Interviewer: What surface does the binder cover on this target, a glutaredoxin family protein from Candidatus Marinimicrobia?

Designer: A patch of helices and neighbouring loops, with both hydrophobic and charged side chains. The structures and binding effects here all come from computation rather than measurement.

Interviewer: The target sequence is: MIKHYPLLRFYTKENCQLCNVALEIVKRVAKKLKFTLETVDITQSDDLMMKYGIEIPVIEIDGNLEFKNEVNEKDLLRSIKKYSTEYVT

The starting binder, a nanobody, is: EVQLQASGGGFVQPGGSLRLSCAASGSGFIIDDMGWFRQAPGKEREFVSAIFMGGGSSSYYADSVKGRFTISRDNSKNTVYLQMNSLRAEDTATYYCAPRARDAYGTPRIYWGQGTQVTVSS

Here is the predicted structure of the unmutated complex.
């Protein structure tokens, strides 16, 4: 039984093709694992533009940077499970 | 391989203008986005401007350069320009271009060019 569902923070902007591809993968994984999804528009902050601007899509899980530029479903599943308190039997 | 040539820096008086170029070349690469960054001695690197190619092109500027700098692209030359007008002493820095490009396997990466020096001195 899972007692903690991680927070996935998805850094993006409007009109981002790589972000759209990554979001479709996130949506597929959401059908398989429980987590909270928060989207963040980086264009709202010079600090976010410096940090992640040309690296979006960027995925943080429970505040830890996990993916930049792209993601695949296998790696995303593995990463989310790392932050879950699910016990595998 | 992506090859980068950043140029156009120089010595200029306050109120002057410079145009920086960043030319990217190489077979098998698609340039997705381009960023300009700068770093003055003893300071952290800071964001200057970016142009994104997805969907519809969009350009972004740091607050300190809005209205003075313009980023643009020449699609026929795979080159991005930074037009810098009304230059001030605080614009003195090494300027770096950083394209995001996909290689032959579709893997996006950021490539940092060599910097070009901009010196604004009265």
């Amino acid at each position: 039984m899972i007692k903690h569902y991680p927070l996935l923070r998805f850094y993006t902007k409007e009109n981002c093709q790589l972000c759209n591809v990554a979001l479709e993968i996130v949506k597929r994984v959401a059908k398989k694992l429980k987590f909270t999804l928060e989207t963040v528009d980086i264009t709202q902050s010079d600090d976010l533009m410096m940090k992640y601007g040309i690296e979006i899509p960027v995925i943080e899980i429970d505040g830890n940077l996990e993916f930049k530029n792209e993601v695949n479903e296998k790696d995303l599943l593995r990463s989310i499970k790392k932050y879950s308190t699910e016990y595998v039997t | 391989e992506v090859q980068l040539q950043a140029s156009g820096g120089g010595f200029v008086q306050p109120g002057g203008s410079l145009r920086l170029s960043c030319a990217a070349s190489g077979s098998g690469f698609i340039i997705d986005d381009m960023g300009w960054f700068r770093q003055a001695p003893g300071k952290e690197r800071e964001f200057v401007s970016a142009i994104f190619m997805g969907g519809g092109s969009s350009s972004y500027y740091a607050d300190s350069v809005k209205g003075r700098f313009t980023i643009s692209r020449d699609n026929s030359k795979n080159t991005v320009y930074l037009q810098m007008n009304s230059l001030r002493a605080e614009d003195t820095a090494t300027y770096y271009c950083a394209p995001r490009a996909r290689d032959a396997y579709g893997t996006p990466r950021i490539y940092w060019g060599q910097g070009t020096q901009v010196t604004v001195s009265s």

How do we compare candidates?

Designer: Each carries swaps in the binder and is compared with the parent, the best design so far. Numbering runs sequentially along each chain, without an antibody scheme.

Interviewer: Would Gly56Leu, in CDR2, disrupt binding?

Designer: Yes, binding is predicted to weaken. Neither the starting design nor this candidate settles into a reliable pose, so contacts can't explain the loss.

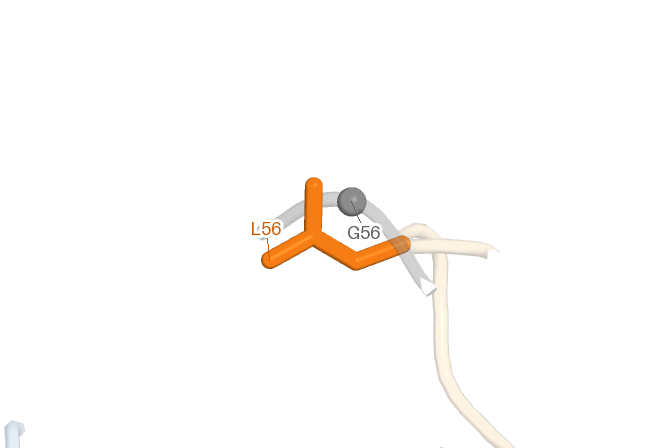
Gly56Leu, with the old binder laid onto the new pose and no target residue close enough to draw; close-ups show old side chains gray, new ones orange and target residues blue. Only one of the repeated predictions is pictured each time, with dashes for its possible hydrogen bonds; the text follows the consensus of the predictions, so the two can differ.

Interviewer: What happens if we go with Arg100Glu, in CDR3?

Designer: Predicted binding gets weaker. The swap reverses a charge, but with both poses uncertain, I can't tie that to any target residue.

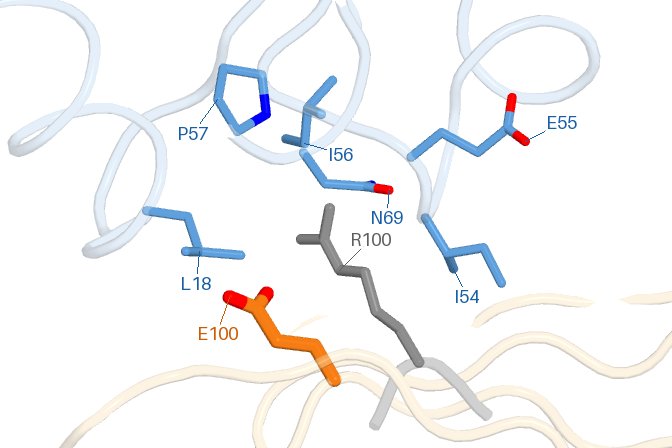
Arg100Glu, with the target's Ile54, Glu55, Ile56 and Asn69.

Interviewer: What is the expected outcome of Gly55Ala/Gly56Tyr?

Designer: Probably diminished binding, again without a trustworthy pose. Both losing candidates that replace Gly56 might cost CDR2 useful flexibility, but that is only an inference.

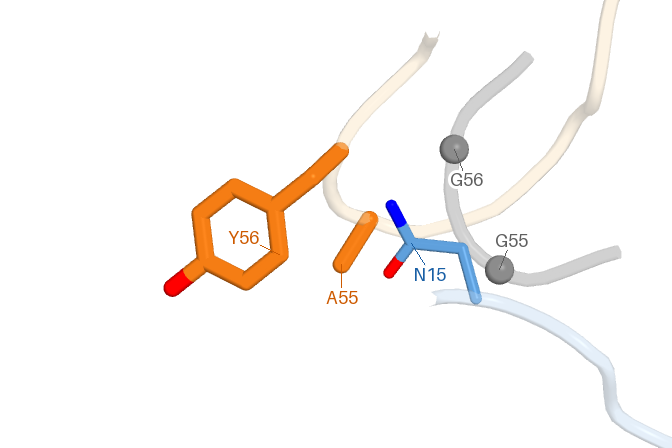
Gly55Ala/Gly56Tyr, with the target's Asn15.

Interviewer: Would Gly35Arg, in CDR1, hurt binding?

Designer: Yes, it's predicted to. A long, charged side chain appears where there was none, though the placement remains too uncertain to say what it meets.

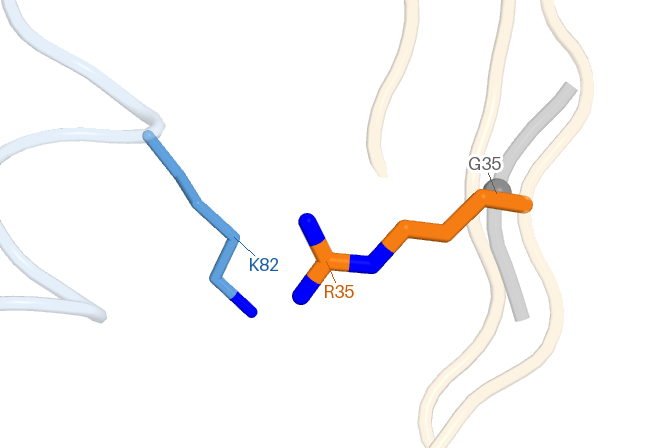
Gly35Arg, with the old binder laid onto the new pose, and the target's Lys82.

Interviewer: What happens with Phe52Asn/Thr107Phe?

Designer: Modelled binding gets weaker. CDR2 loses an aromatic ring and CDR3 gains one. With no dependable pose, I can't separate their effects.

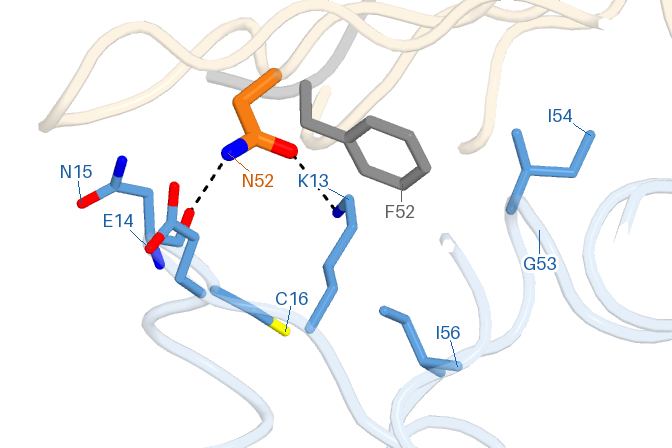
Phe52Asn, with the target's Lys13, Gly53, Ile54 and Ile56.

Interviewer: What should we expect from Ser58Gln/Ala98Phe?

Designer: Probably unchanged binding. These larger side chains in CDR2 and CDR3 leave the pose unresolved, so the starting design remains the parent.

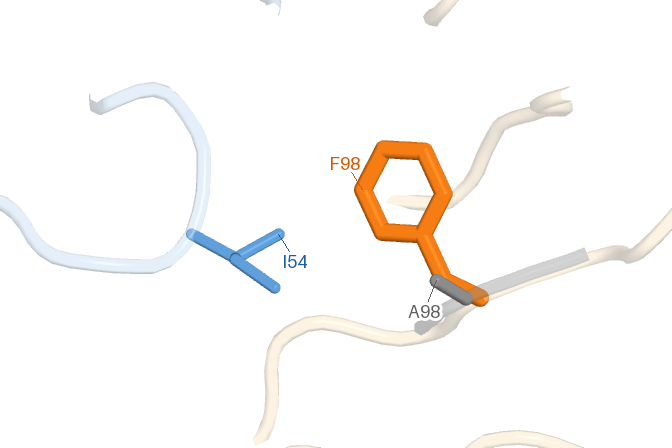
Ala98Phe, with the old binder laid onto the new pose, and the target's Ile54.

Interviewer: Would Pro108Ile, in CDR3, disrupt binding?

Designer: No, it enhances predicted binding. With proline there was no credible pose; now there is one, with Ile108 resting against the target's Leu18, Asn69 and Glu70. A branched hydrophobic side chain plausibly suits the leucine and the carbon portions of those polar residues. Removing proline may also free the loop's backbone. This becomes the parent.

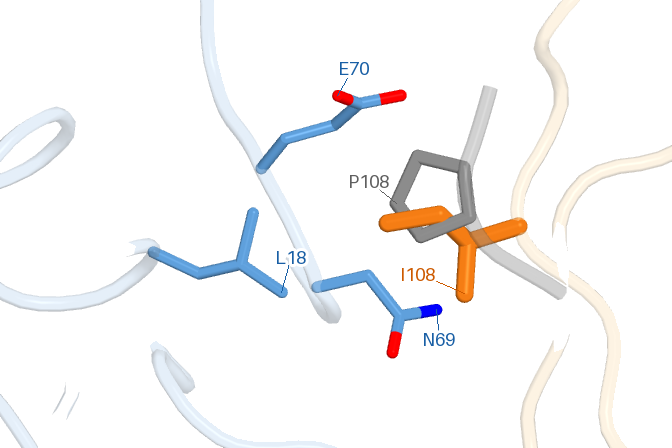
Pro108Ile, with the target's Leu18, Asn69 and Glu70.

Interviewer: What happens if we make Asp33Asn, in CDR1?

Designer: Predicted binding improves greatly. Asp33 had no lasting contact with the target, whereas Asn33 hydrogen-bonds to the backbone of the target's Ile54 and packs against that residue. The binder's framework residue Phe47 also gains contact with the target's Asp46.

Asparagine is about the size of aspartate, but it is neutral and its amide can donate a hydrogen bond. That probably suits a spot beside a hydrophobic residue, where burying a charge would be costly. We carry it forward.

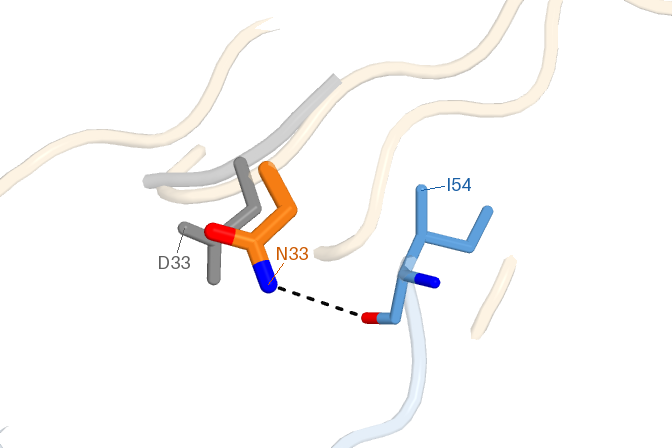
Asp33Asn, with the target's Ile54.

Interviewer: What is the expected outcome of Arg100Asn/Ile108Leu?

Designer: Probably diminished binding. In the parent, Arg100 hydrogen-bonds to the target's backbone at Ile54, Glu55 and Ile56, lies against Glu55 and also bonds to Asn69. The shorter Asn100 keeps only the bonds to Ile54 and Asn69. Meanwhile, Leu108 still touches the target's Asn69 but loses Glu70. Either swap could be responsible.

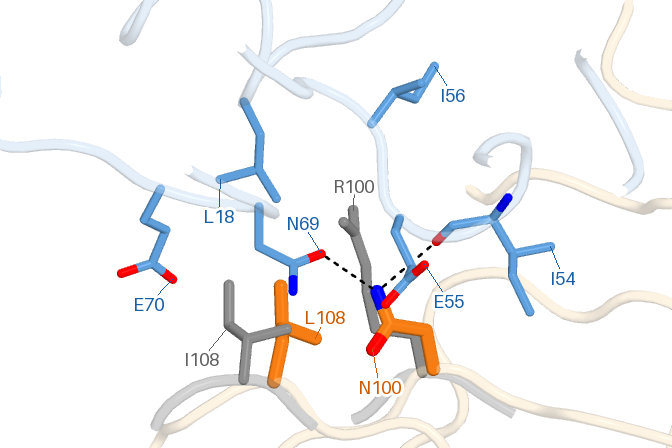
Arg100Asn/Ile108Leu, with the target's Leu18, Ile54, Glu55, Ile56, Asn69 and Glu70.

Interviewer: Would Phe52Val/Ser57Arg, both in CDR2, disrupt binding?

Designer: Yes, severely in the prediction, and the pose becomes unreliable. The parent's Phe52 lies against the target's Lys13, Met49, Gly53 and Ile56, while Ser57 has no consistent partner. Valine may be too small to cover what the ring covers, but the added arginine could also contribute.

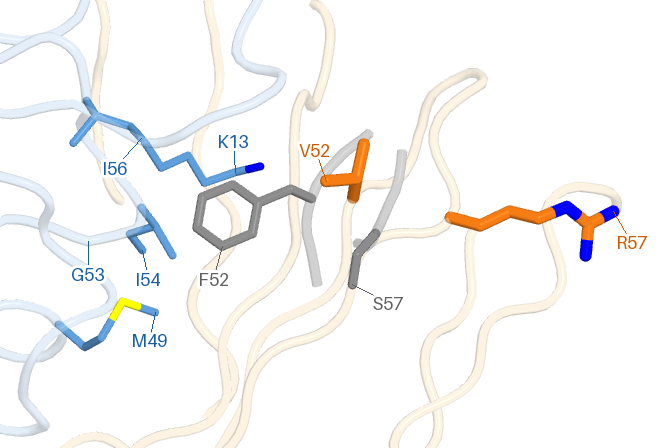
Phe52Val/Ser57Arg, laid onto the parent's pose, with the target's Lys13, Met49, Gly53 and Ile56.

Interviewer: What happens with Ile110Phe, in CDR3?

Designer: Predicted binding gets much weaker. Phe110 touches the target's Ile54 and Glu55, just as isoleucine did, but the binder's framework residue Phe37 loses its contact with Ile54. I infer that the ring is too bulky and disturbs the packing nearby.

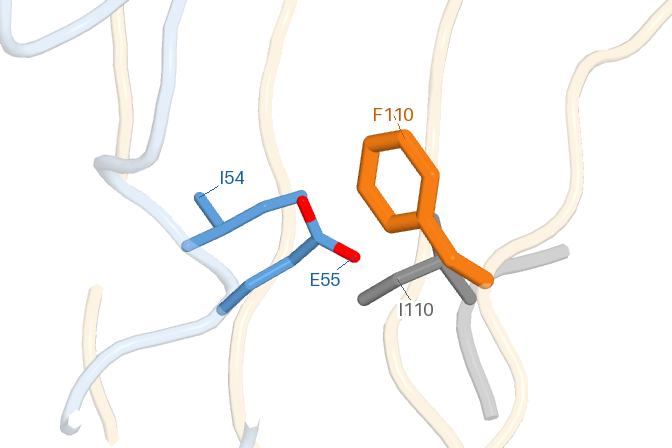
Ile110Phe, with the target's Ile54 and Glu55.

Interviewer: What do you expect from Asn33Ile/Arg100Asn?

Designer: Probably greatly diminished binding, with no convincing pose left. In the parent, both residues hydrogen-bond to the target's backbone at Ile54, and Arg100 continues along Glu55 and Ile56. Isoleucine's side chain can't form such bonds, and asparagine lacks arginine's reach. Weakening both anchors may be too much, though I can't apportion the loss.

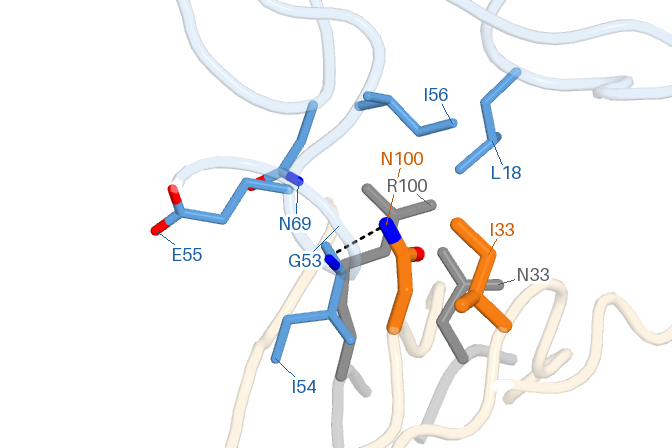
Asn33Ile/Arg100Asn, with the target's Ile54, Glu55, Ile56 and Asn69.

Interviewer: Would Ala50Ser, in CDR2, impair binding?

Designer: Yes, the predicted loss is large, and the pose is no longer dependable. Ala50 only grazes the target's Met49 and Ile54, so its contacts hardly explain that. Perhaps a hydroxyl is poorly tolerated beside those hydrophobic side chains.

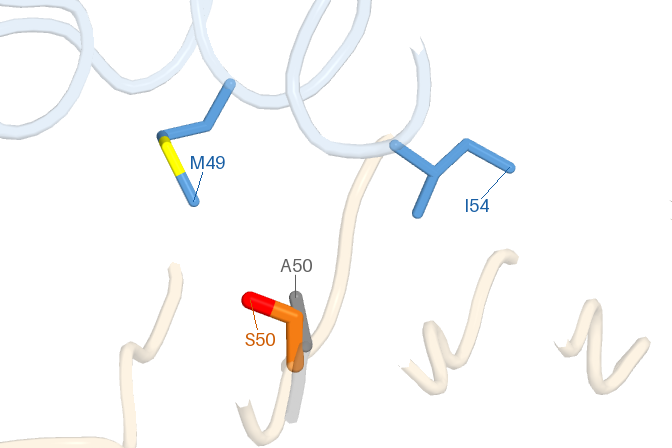
Ala50Ser, with the target's Met49 and Ile54.

Interviewer: What happens if we choose Ala98Tyr, in CDR3?

Designer: Modelled binding gets weaker. Alanine just brushes the target's Ile54, while tyrosine packs against it. The binder's Phe52 also gains contact with Ile54, but its Phe37 loses contact, as with Ile110Phe. The ring may rearrange packing that already fits. The earlier candidate containing Ala98Phe showed no change, but its parent had no settled pose to disturb.

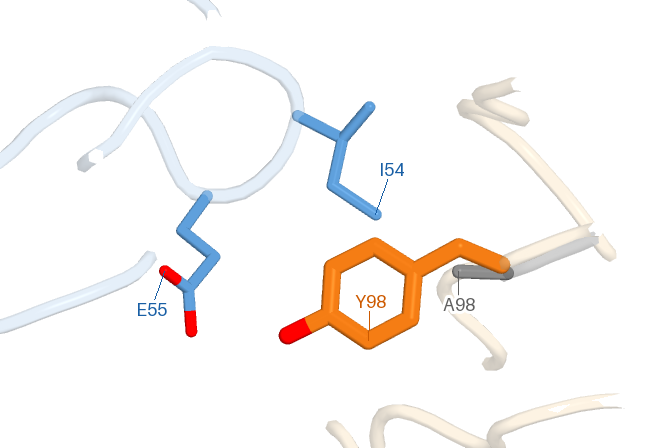
Ala98Tyr, with the target's Ile54 and Glu55.

Interviewer: What is the expected outcome of Gly55Asp/Ile110Val?

Designer: Probably improved binding. The binder's Gly55 lightly touched the target's Asn15, and Asp55 has no steady partner. Val110 keeps isoleucine's contacts with the target's Ile54 and Glu55. A smaller side chain there may fit more easily, consistent with the result for phenylalanine, but the contacts don't explain the gain and neither swap is isolated. Both go into the parent.

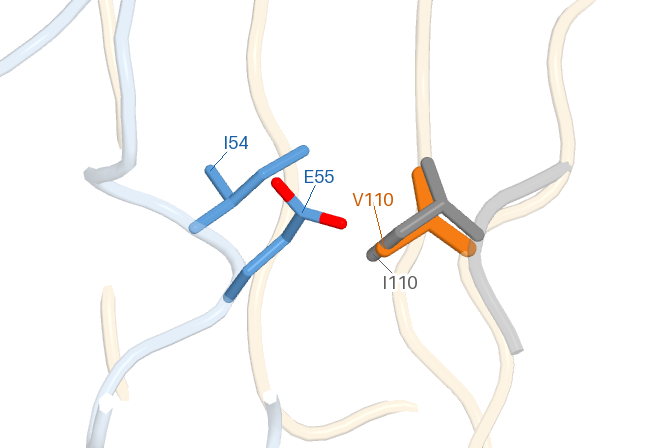
Ile110Val, with the target's Ile54 and Glu55.

Interviewer: Would Asp32Leu/Arg100Ser disrupt binding?

Designer: Yes, predicted binding falls sharply. In CDR1, position 32 trades a glancing contact with the target's Leu18 for one with Asn69. Ser100 keeps the backbone bond to the target's Ile54 but loses arginine's bonds to Glu55, Ile56 and Asn69. The binder's Asp55 gains a salt bridge with the target's Lys13 and a hydrogen bond to the backbone of Gln17, evidently without making up the difference. I suspect the missing arginine, though Leu32 may share the blame.

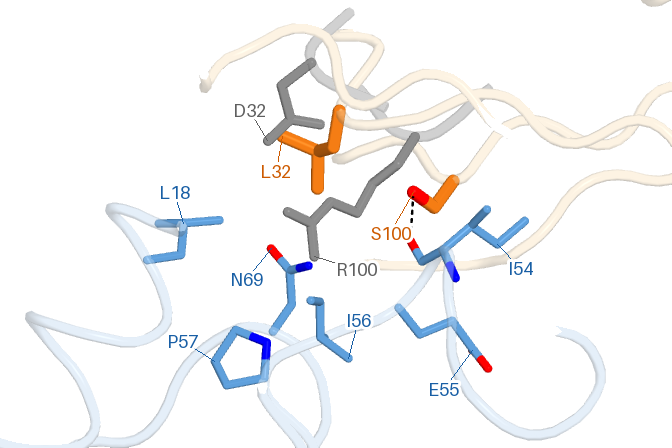
Asp32Leu/Arg100Ser, with the target's Leu18, Ile54, Glu55, Ile56 and Asn69.

Interviewer: What happens with Phe52Asp?

Designer: Predicted binding gets much weaker, and the pose becomes uncertain. The parent's ring covers the target's Lys13, Met49, Gly53 and Ile56. Aspartate might in principle pair with that lysine, but a short, charged side chain seems a poor replacement on a largely nonpolar surface.

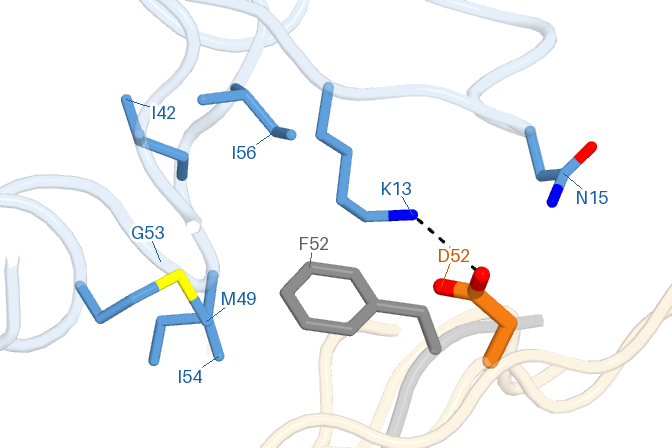
Phe52Asp, with the target's Lys13, Met49, Gly53 and Ile56.

Interviewer: And the expected outcome of Phe52Lys?

Designer: Probably greatly diminished binding, again with no reliable pose. Lysine has a long carbon chain but no flat face to lay over the target's Met49, Gly53 and Ile56. Since both charges fail, and the candidates containing asparagine or valine also lose, the missing ring is the likeliest common cause.

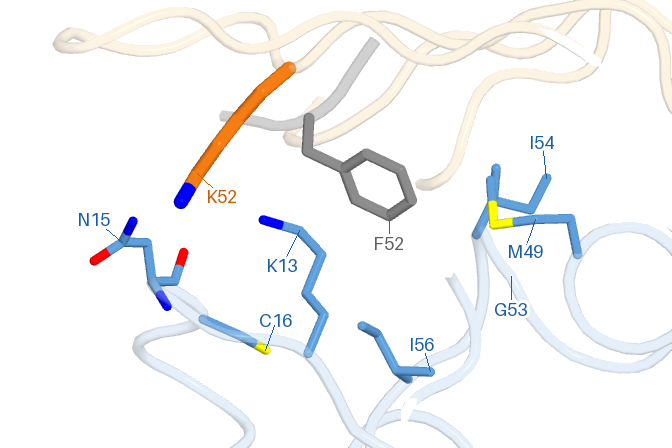
Phe52Lys, laid onto the parent's pose, with the target's Lys13, Met49, Gly53 and Ile56.

Interviewer: Which design comes out best overall?

Designer: The one carrying Asp33Asn/Gly55Asp/Pro108Ile/Ile110Val. It has a confidently modelled interface and is predicted to bind far better than the start. Its sequence is: EVQLQASGGGFVQPGGSLRLSCAASGSGFIIDNMGWFRQAPGKEREFVSAIFMGDGSSSYYADSVKGRFTISRDNSKNTVYLQMNSLRAEDTATYYCAPRARDAYGTIRVYWGQGTQVTVSS

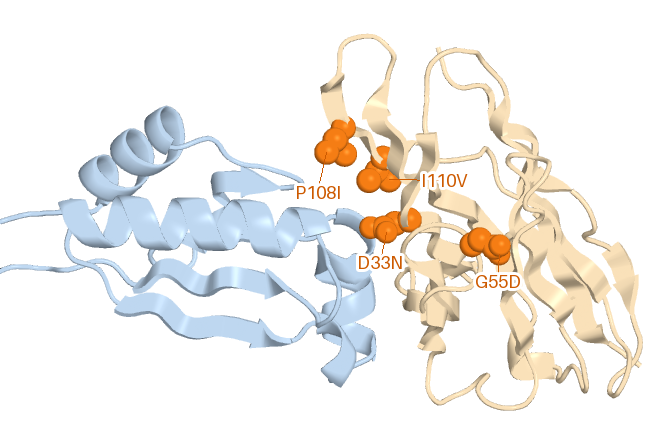
The final complex, with the target pale blue, the binder pale orange and side chains that differ from the start as orange spheres.

Interviewer: So what does this target want from a binder?

Designer: The predictions favor hydrogen bonds to its backbone from Ile54 to Ile56, surrounded by well-fitted hydrophobic packing. On the binder, that means a neutral amide at 33 and arginine's long reach at 100, which also engages the target's Asn69. They favor phenylalanine at 52, isoleucine at 108 against the target's Leu18, Asn69 and Glu70, a compact aliphatic residue at 110, and alanine at 50 and 98.

Other modelled contacts are untested by swaps. The binder's Arg102 forms a salt bridge with the target's Glu70. Its framework contributes too: Phe37, Arg45, Phe47 and Tyr60 together cover the target's Thr43, Asp46, Met49, Met50 and Ile54. The binder's Asp63 makes a backbone hydrogen bond with the target's Asp46, despite their like charges.

The predictions argue against a charge in place of Phe52, aspartate at 33, a hydroxyl at 50 and, less cleanly, shortening Arg100. They also disfavor extra bulk at 98 or 110, where an added ring touches the target's Ile54 but costs the binder's Phe37 its hold on that residue.